A nanobody against a FeoA family protein from Dethiosulfovibrio

The surface covered by the starting nanobody was an exposed strand edge of this FeoA family protein, with nonpolar helix residues on one side and a proline-bearing loop and arginines on the other. The nanobody reached it through CDR3.

Target sequence: MQNSRSMSICPSGTKGLVLVIDGGNCMRNRLADMGVFPGALVEVLRNEGGPVLLKVGSGRLALGRQMAERIMIA

Starting nanobody: QVQLVESGGGLVQAGGSLKVSCAASGRTVSSYTMAWFRQAPGKEREFVSGIQRDGTTYYADSVKGRFTISRDNTKNTVSLQMDSLKPEDTAVYYCAATTIRYLDDFDPRDFDYWGQGTQVTVSS

In silico complex, binder last:
Amino acid sequence: MQNSRSMSICPSGTKGLVLVIDGGNCMRNRLADMGVFPGALVEVLRNEGGPVLLKVGSGRLALGRQMAERIMIA
Amino acid sequence: QVQLVESGGGLVQAGGSLKVSCAASGRTVSSYTMAWFRQAPGKEREFVSGIQRDGTTYYADSVKGRFTISRDNTKNTVSLQMDSLKPEDTAVYYCAATTIRYLDDFDPRDFDYWGQGTQVTVSS
């Protein structure tokens, strides 16, 4: 069985695939432009109570808690 | 590596206006998300305003409607126009830059490059 969880609870060092983004088309399109879409590989670099810092490809994103909650990781 | 130098600070009376500028060298400002932070004596550094690589601007609630951030790629500068200034705006204003492609929450820990700051003092 494949495990999934919200990005907002993934500890630092987590590497996983984005399964689904629970948001409207505007949010999904914005995230996709930055490389965050179903099937994308992401790494959580920092998740210590503030914005979640993640690596996607060669770039980094800092997402607030509410946005990170909407991204499910395998 | 980018070097940042703030300028334009000074003393101004409440209700007045002031423009602070951040000159960048080494790299173009459009390669970074840029932000202004400020620090009053005895307080933590706080977010004031930011501009993403795509030009999207952000403002702290305390400055919305009074401050305007802008970027000039020709001069390689980022500026903050501050209108309707209040004594509580008194602080050292810092320009900062990050290679993070997108931020929807501006935390000082995510900024890699900082200027030395410019003092803004608003008298009553």

Nothing here was assayed: all structures were modelled, and every outcome was decided by computation. Numbering runs sequentially along each chain, without an antibody scheme. Edited residues and all positions from 98 upward belong to the binder, and the residues they touch belong to the target. Each step was made on the best design so far, called the template.

The first step was Y102N. The tyrosine lay against M34 and L63, and its backbone hydrogen-bonded to that of A62. With this edit, the complex was predicted to form less readily. The variant could not be placed reliably, perhaps because a small polar amide is a poor substitute for an aromatic ring.

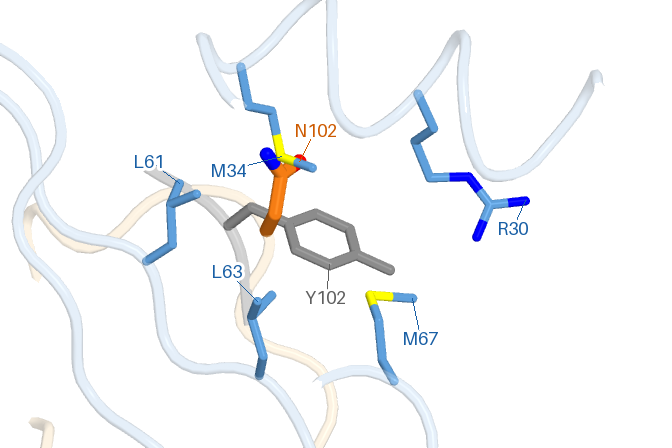
Y102N overlaid on the template's pose near target M34, L63 and M67, with the old side chain gray, the new one orange and target residues blue. In every panel, a dashed line is a polar contact in that particular model; the text follows the consensus of the predictions, so the two can differ.

Next came R101L+D110E. R101 hydrogen-bonded to the M34 backbone, touched G59 and L61, and paired backbones with R60, while D110 formed a salt bridge with R46. The pair was a setback for predicted binding, and no dependable pose emerged. Leucine cannot make a side-chain hydrogen bond and glutamate carries its charge farther out, so either could have been responsible.

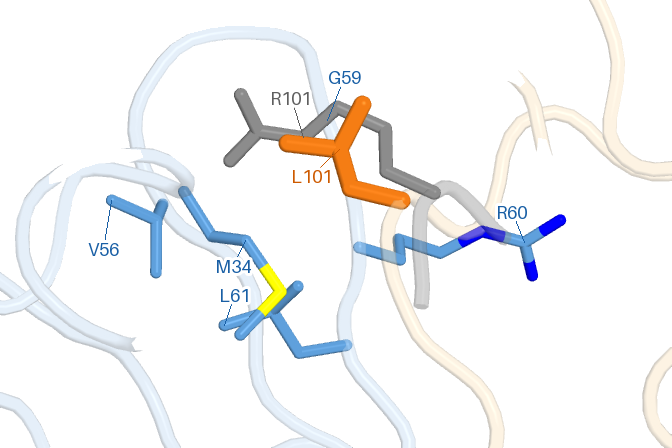
R101L beside target M34, G59, R60 and L61.

R109G removed an arginine that sat close to the like charge of R46. The variant was expected to underperform the template, and its position on the target was uncertain. The starting contacts did not explain this, since relieving repulsion should help. Glycine may have loosened the loop too much.

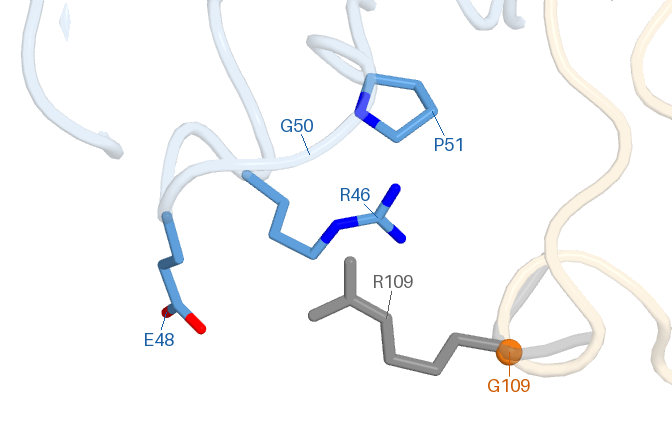
R109G overlaid on the template's pose near target R46, E48 and P51.

T98Q+I100D changed a threonine with no stable contact and an isoleucine nestled among L53, R60, L61 and A62. Modelled binding was weaker than the template's, with no convincing docking. Burying a carboxylate in that largely nonpolar site was the likelier cost, though the edits were not separated.

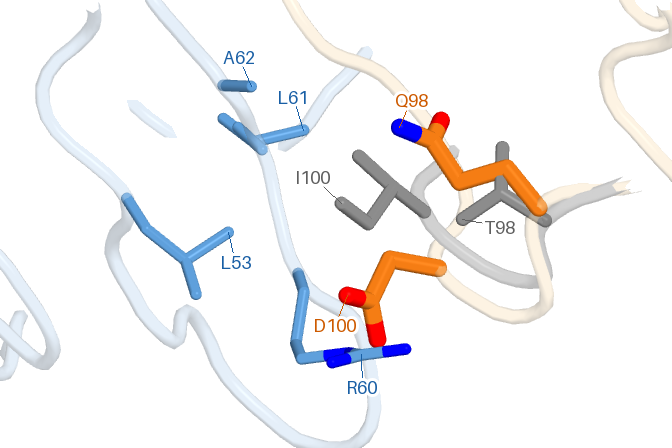
I100D and T98Q overlaid on the template's pose, with target L53, R60, L61 and A62.

In D104N+R109K, the aspartate had touched L63 and M67 and hydrogen-bonded to the backbones of A62 and G64, and the arginine had been near R46. The resulting complex was predicted to form less readily. Both edits were chemically mild, yet the model found no trustworthy arrangement, and the earlier contacts offered no clear reason.

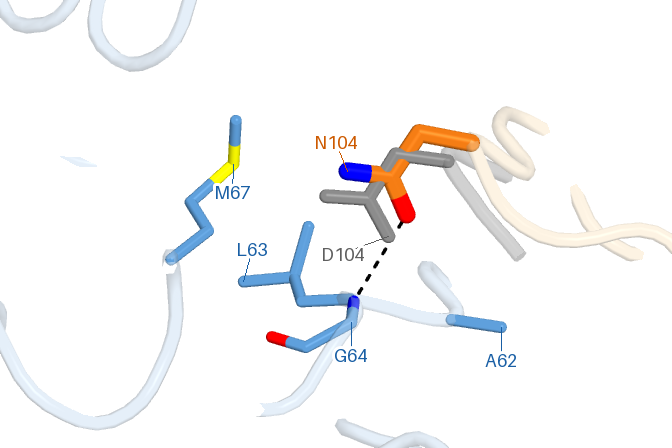
D104N beside target A62, L63, G64 and M67.

D104W+D107M replaced the same aspartate along with another that rested on P51. Together they set predicted binding back and left the pose unresolved. Tryptophan may have been too bulky beside the strand, or the loop may have missed its negative charges.

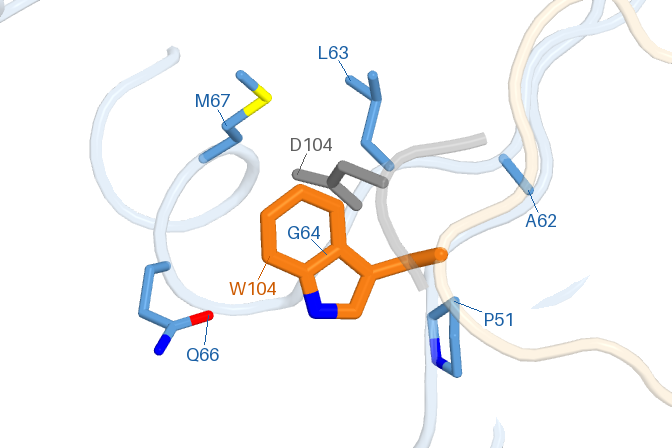
D104W near target P51, L63, G64 and M67.

T98Y+D105E altered the noncontacting threonine and an aspartate that also leaned on P51. This binder was expected to fall short of the template. It had no reliable pose either. Both side chains grew, which might have disturbed the loop's shape, but the cause remained open.

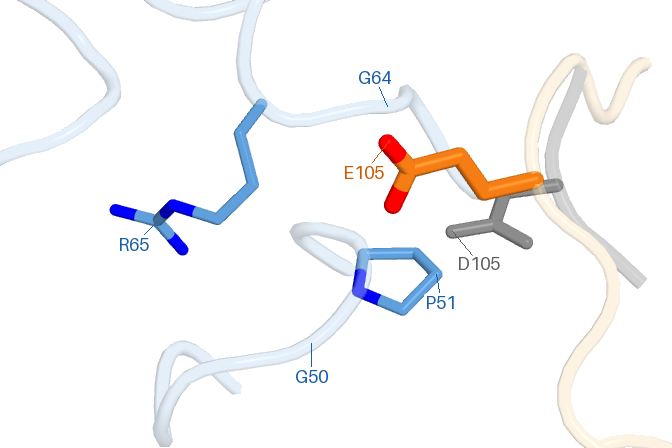
D105E near target G50, P51, G64 and R65.

Y102F+D104G took the hydroxyl from the tyrosine on M34 and L63 and the whole side chain from the aspartate on L63 and M67. The variant was predicted to bind far more strongly and became the template.

F102 now rested on A62, and G104 only grazed G64. The neighbouring L103, formerly against A62, lay among R30, L31, M34, L63 and M67 and made backbone hydrogen bonds with A62 and G64. R101 gained packing on M34 and a backbone bond to A62, while D105 drew away from P51. The loop had apparently shifted along the strand, giving leucine the nonpolar patch that tyrosine and aspartate had shared. Glycine's flexibility may have allowed this, but neither edit was tested alone.

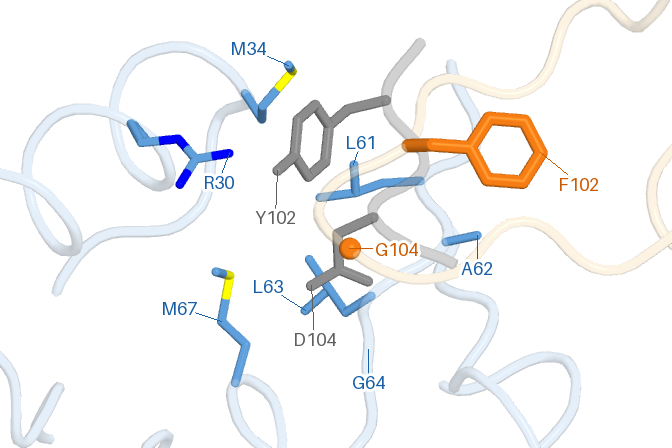
Y102F and D104G with target R30, M34, A62, L63, G64 and M67.

R101P was then made where arginine lay on M34 and paired its backbone with R60 and A62. With proline there, the complex was computed to form far less readily. P101 touched M34 and L61 and kept the A62 bond but lost the one to R60, as suits a residue without a backbone NH. The T99 bond to R60 and the contacts of I100 with A62 and L103 with R30 also went, although D105 settled on P51 and G64. Broken strand pairing probably added to the cost of losing arginine's side chain.

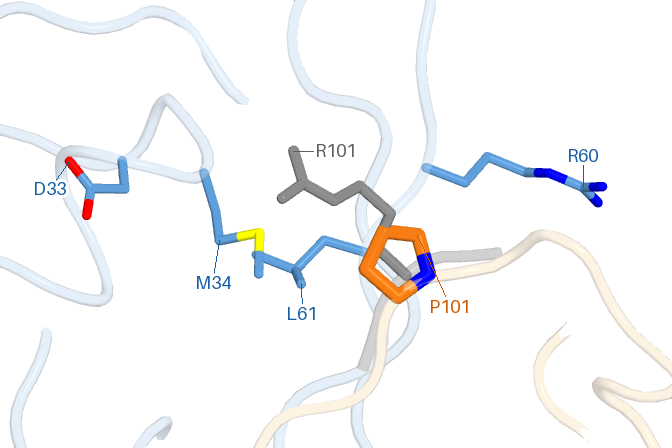
R101P beside target D33, M34, R60 and L61.

L103Y+D105V changed the leucine in the nonpolar patch and an aspartate that only brushed P51 and G64. The combination was unfavorable for predicted binding. Y103 kept the leucine's partners and reached M27 as well, and V105 packed against P51 and G64. Added contact therefore did not explain the result. The larger, polar-tipped ring may have fitted poorly, though valine could have contributed.

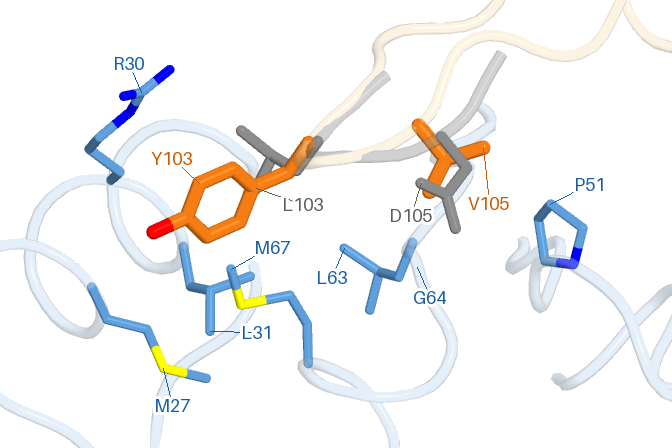
L103Y and D105V with target M27, R30, L31, P51, G64 and M67.

I100V trimmed a methyl group from the residue lying among L53, R60, L61 and A62. The variant was expected to outbind the template, and it was carried forward. Valine kept the same partners, so the contacts gave no explanation. A smaller branched side chain may simply have sat more comfortably against the strand.

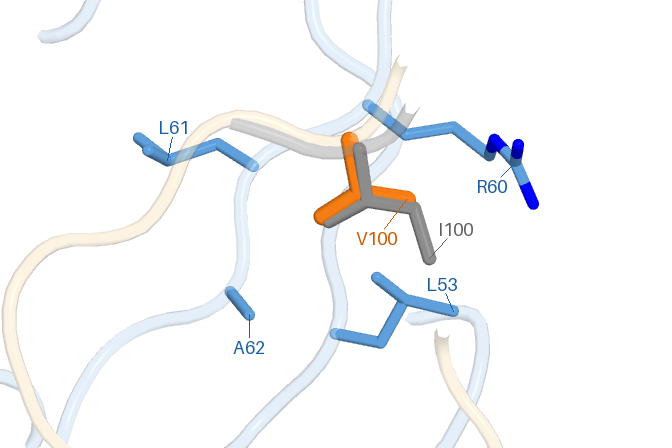
I100V among target L53, R60, L61 and A62.

In R101F+D107P, the arginine had packed on M34, hydrogen-bonded to its backbone and paired with R60 and A62, and the aspartate had rested on P51. Modelled binding was far weaker than the template's. F101 kept the strand pairing and touched M34 and L61, but could not make the side-chain hydrogen bond. P107 scarcely reached P51, and L103 lost M34. Either the missing polar anchor or a stiffened loop could have accounted for the drop.

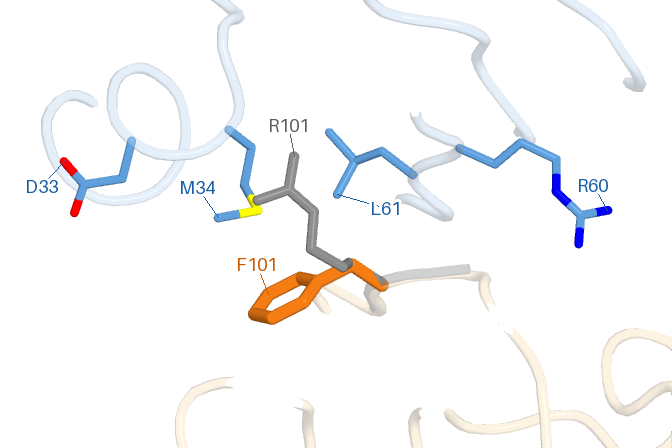
R101F beside target D33, M34, R60 and L61.

Y32F removed a hydroxyl from a binder CDR1 residue that had no lasting contact with the target. The complex was predicted to form about as readily, and the template stayed unchanged. Phenylalanine made no steady contact either, consistent with a position outside the interface.

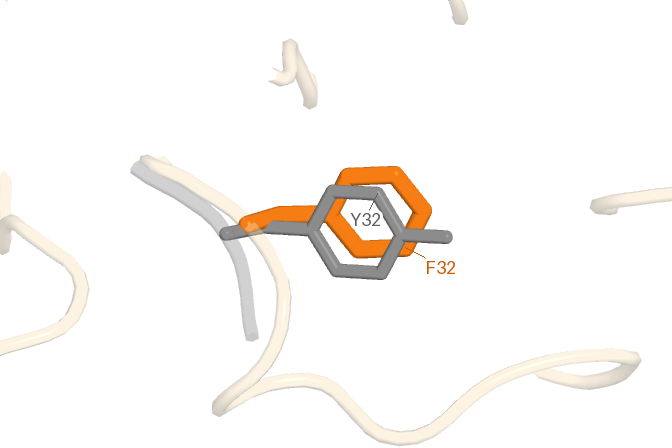
Y32F in the binder, with no target residue near enough to draw.

F102A+D107P replaced the ring on A62 and the aspartate on P51. This was a large setback for predicted binding, and the binder could no longer be docked with confidence. D107P had still permitted a pose when paired with R101F, which pointed toward loss of the ring. That agreed with Y102N, though it did not isolate the alanine.

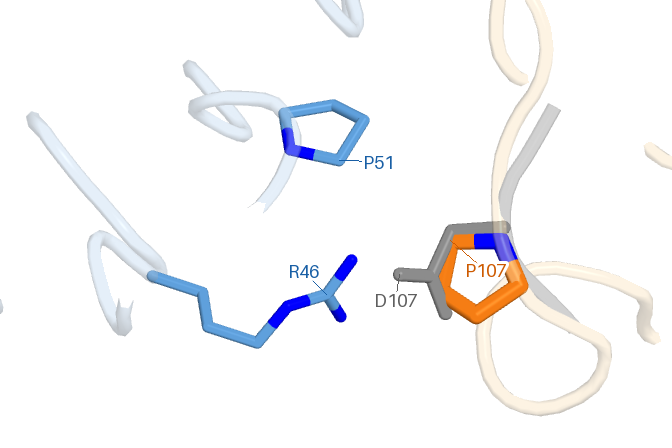
D107P near target R46 and P51.

D110S+D112N neutralized the aspartates that formed salt bridges with R46 and R60, respectively. The variant was expected to trail the template by a wide margin. S110 still hydrogen-bonded to R46, and D107 picked up a salt bridge there, but N112 had no steady partner. T99 also lost its bond to R60, and R109 its packing on R46. Neutral polar groups seemed unable to replace the paired charges, although each edit's share was unknown.

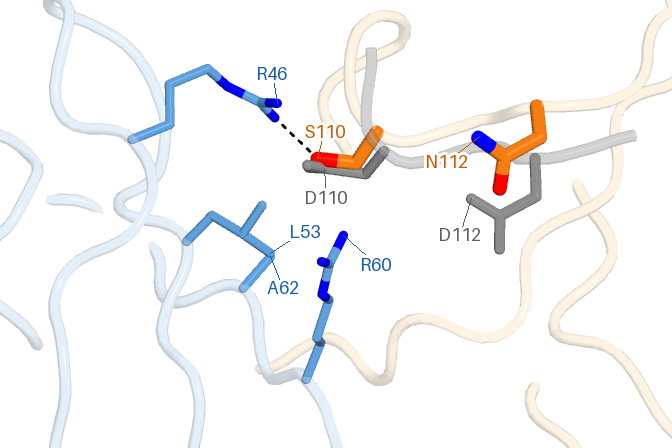
D110S and D112N with target R46, L53, R60 and A62.

R101I+F102Y replaced the arginine anchored on M34 and restored the hydroxyl to the ring on A62. This variant was predicted to bind far less strongly. I101 kept the backbone pairing and touched M34 and L61, Y102 stayed on A62, and D107 gained a salt bridge with R46. As in the phenylalanine variant, however, the hydrogen bond to M34 disappeared and L103 lost its contact with that residue. The repetition suggested that arginine helped seat the loop against the helix, though the hydroxyl may also have mattered.

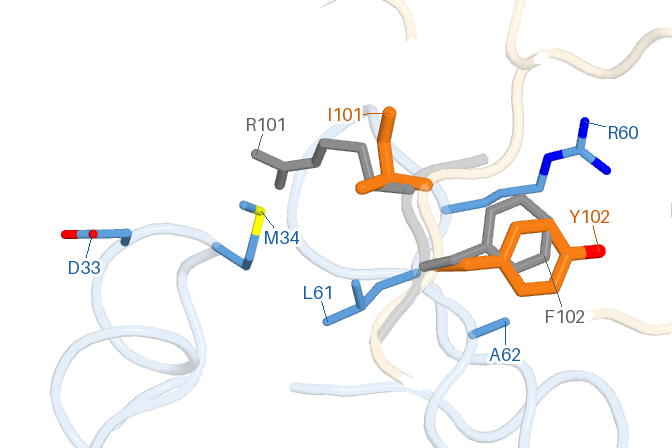
R101I and F102Y with target D33, M34, R60, L61 and A62.

T56S+D105P changed a binder CDR2 threonine with no stable target contact and an aspartate that only skimmed P51. The complex was predicted to form more readily, and this design became the template. S56 remained out of contact, while P105 packed against P51. Proline plausibly steadied the turn and offered a nonpolar face, but the serine's contribution was not separated.

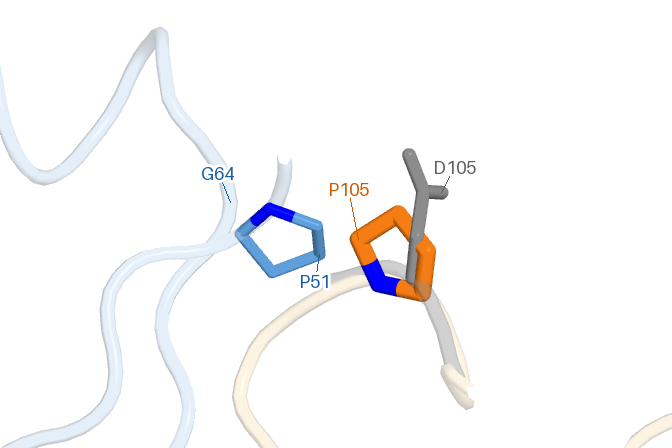
D105P beside target P51 and G64.

L103V shortened the leucine that touched R30, L31, M34, L61, L63 and M67 and paired backbones with A62 and G64. The edit was detrimental to predicted binding. Valine preserved the backbone bonds but packed only against M34 and L63. With the earlier tyrosine variant, this suggested that leucine's length and shape suited the patch particularly well.

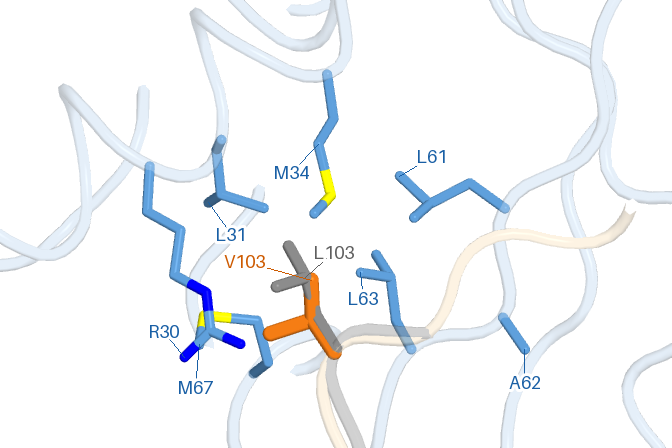
L103V with target R30, L31, M34, L61, L63 and M67.

The best design overall carried T56S+I100V+Y102F+D104G+D105P. It had a confidently modelled interface and was predicted to bind far better than the starting nanobody.

Final nanobody: QVQLVESGGGLVQAGGSLKVSCAASGRTVSSYTMAWFRQAPGKEREFVSGIQRDGSTYYADSVKGRFTISRDNTKNTVSLQMDSLKPEDTAVYYCAATTVRFLGPFDPRDFDYWGQGTQVTVSS

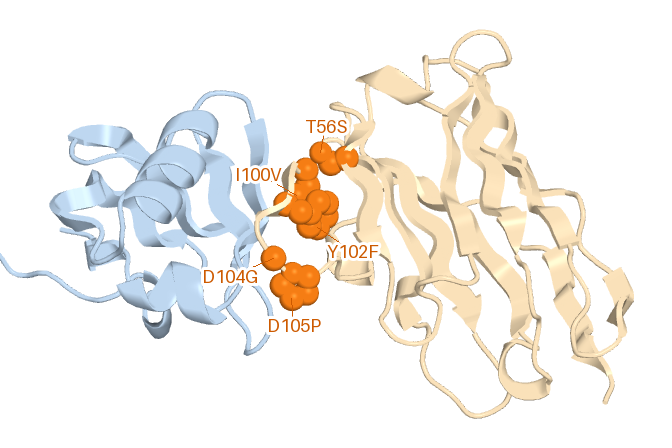
The final complex, with the target pale blue, the binder pale orange and side chains that differ from the start shown as orange spheres.

On this target, the predictions favored a CDR3 that paired its backbone with R60, A62 and G64 and placed a leucine at 103 in the patch around L31, M34, L63 and M67. They favored a small branched nonpolar residue at 100, arginine at 101 against M34, and an aromatic ring at 102, with phenylalanine in the best design. Glycine at 104 and proline at 105 suited the turn beside G64 and P51, though each arrived with another edit. Around this core, the preferred design kept D110 on R46, D112 and T99 on R60, and D107 on P51. It also kept R109, which formed a salt bridge with E48 in the final model.

The predictions argued against proline or nonpolar replacements at 101, small side chains at 102, valine at 103, glycine at 109, and neutralizing 110 and 112 together. Aspartate at 100, tyrosine at 103, tryptophan at 104 and proline at 107 also appeared only in variants with weaker predicted binding, but always beside a second edit, so those cautions were less certain.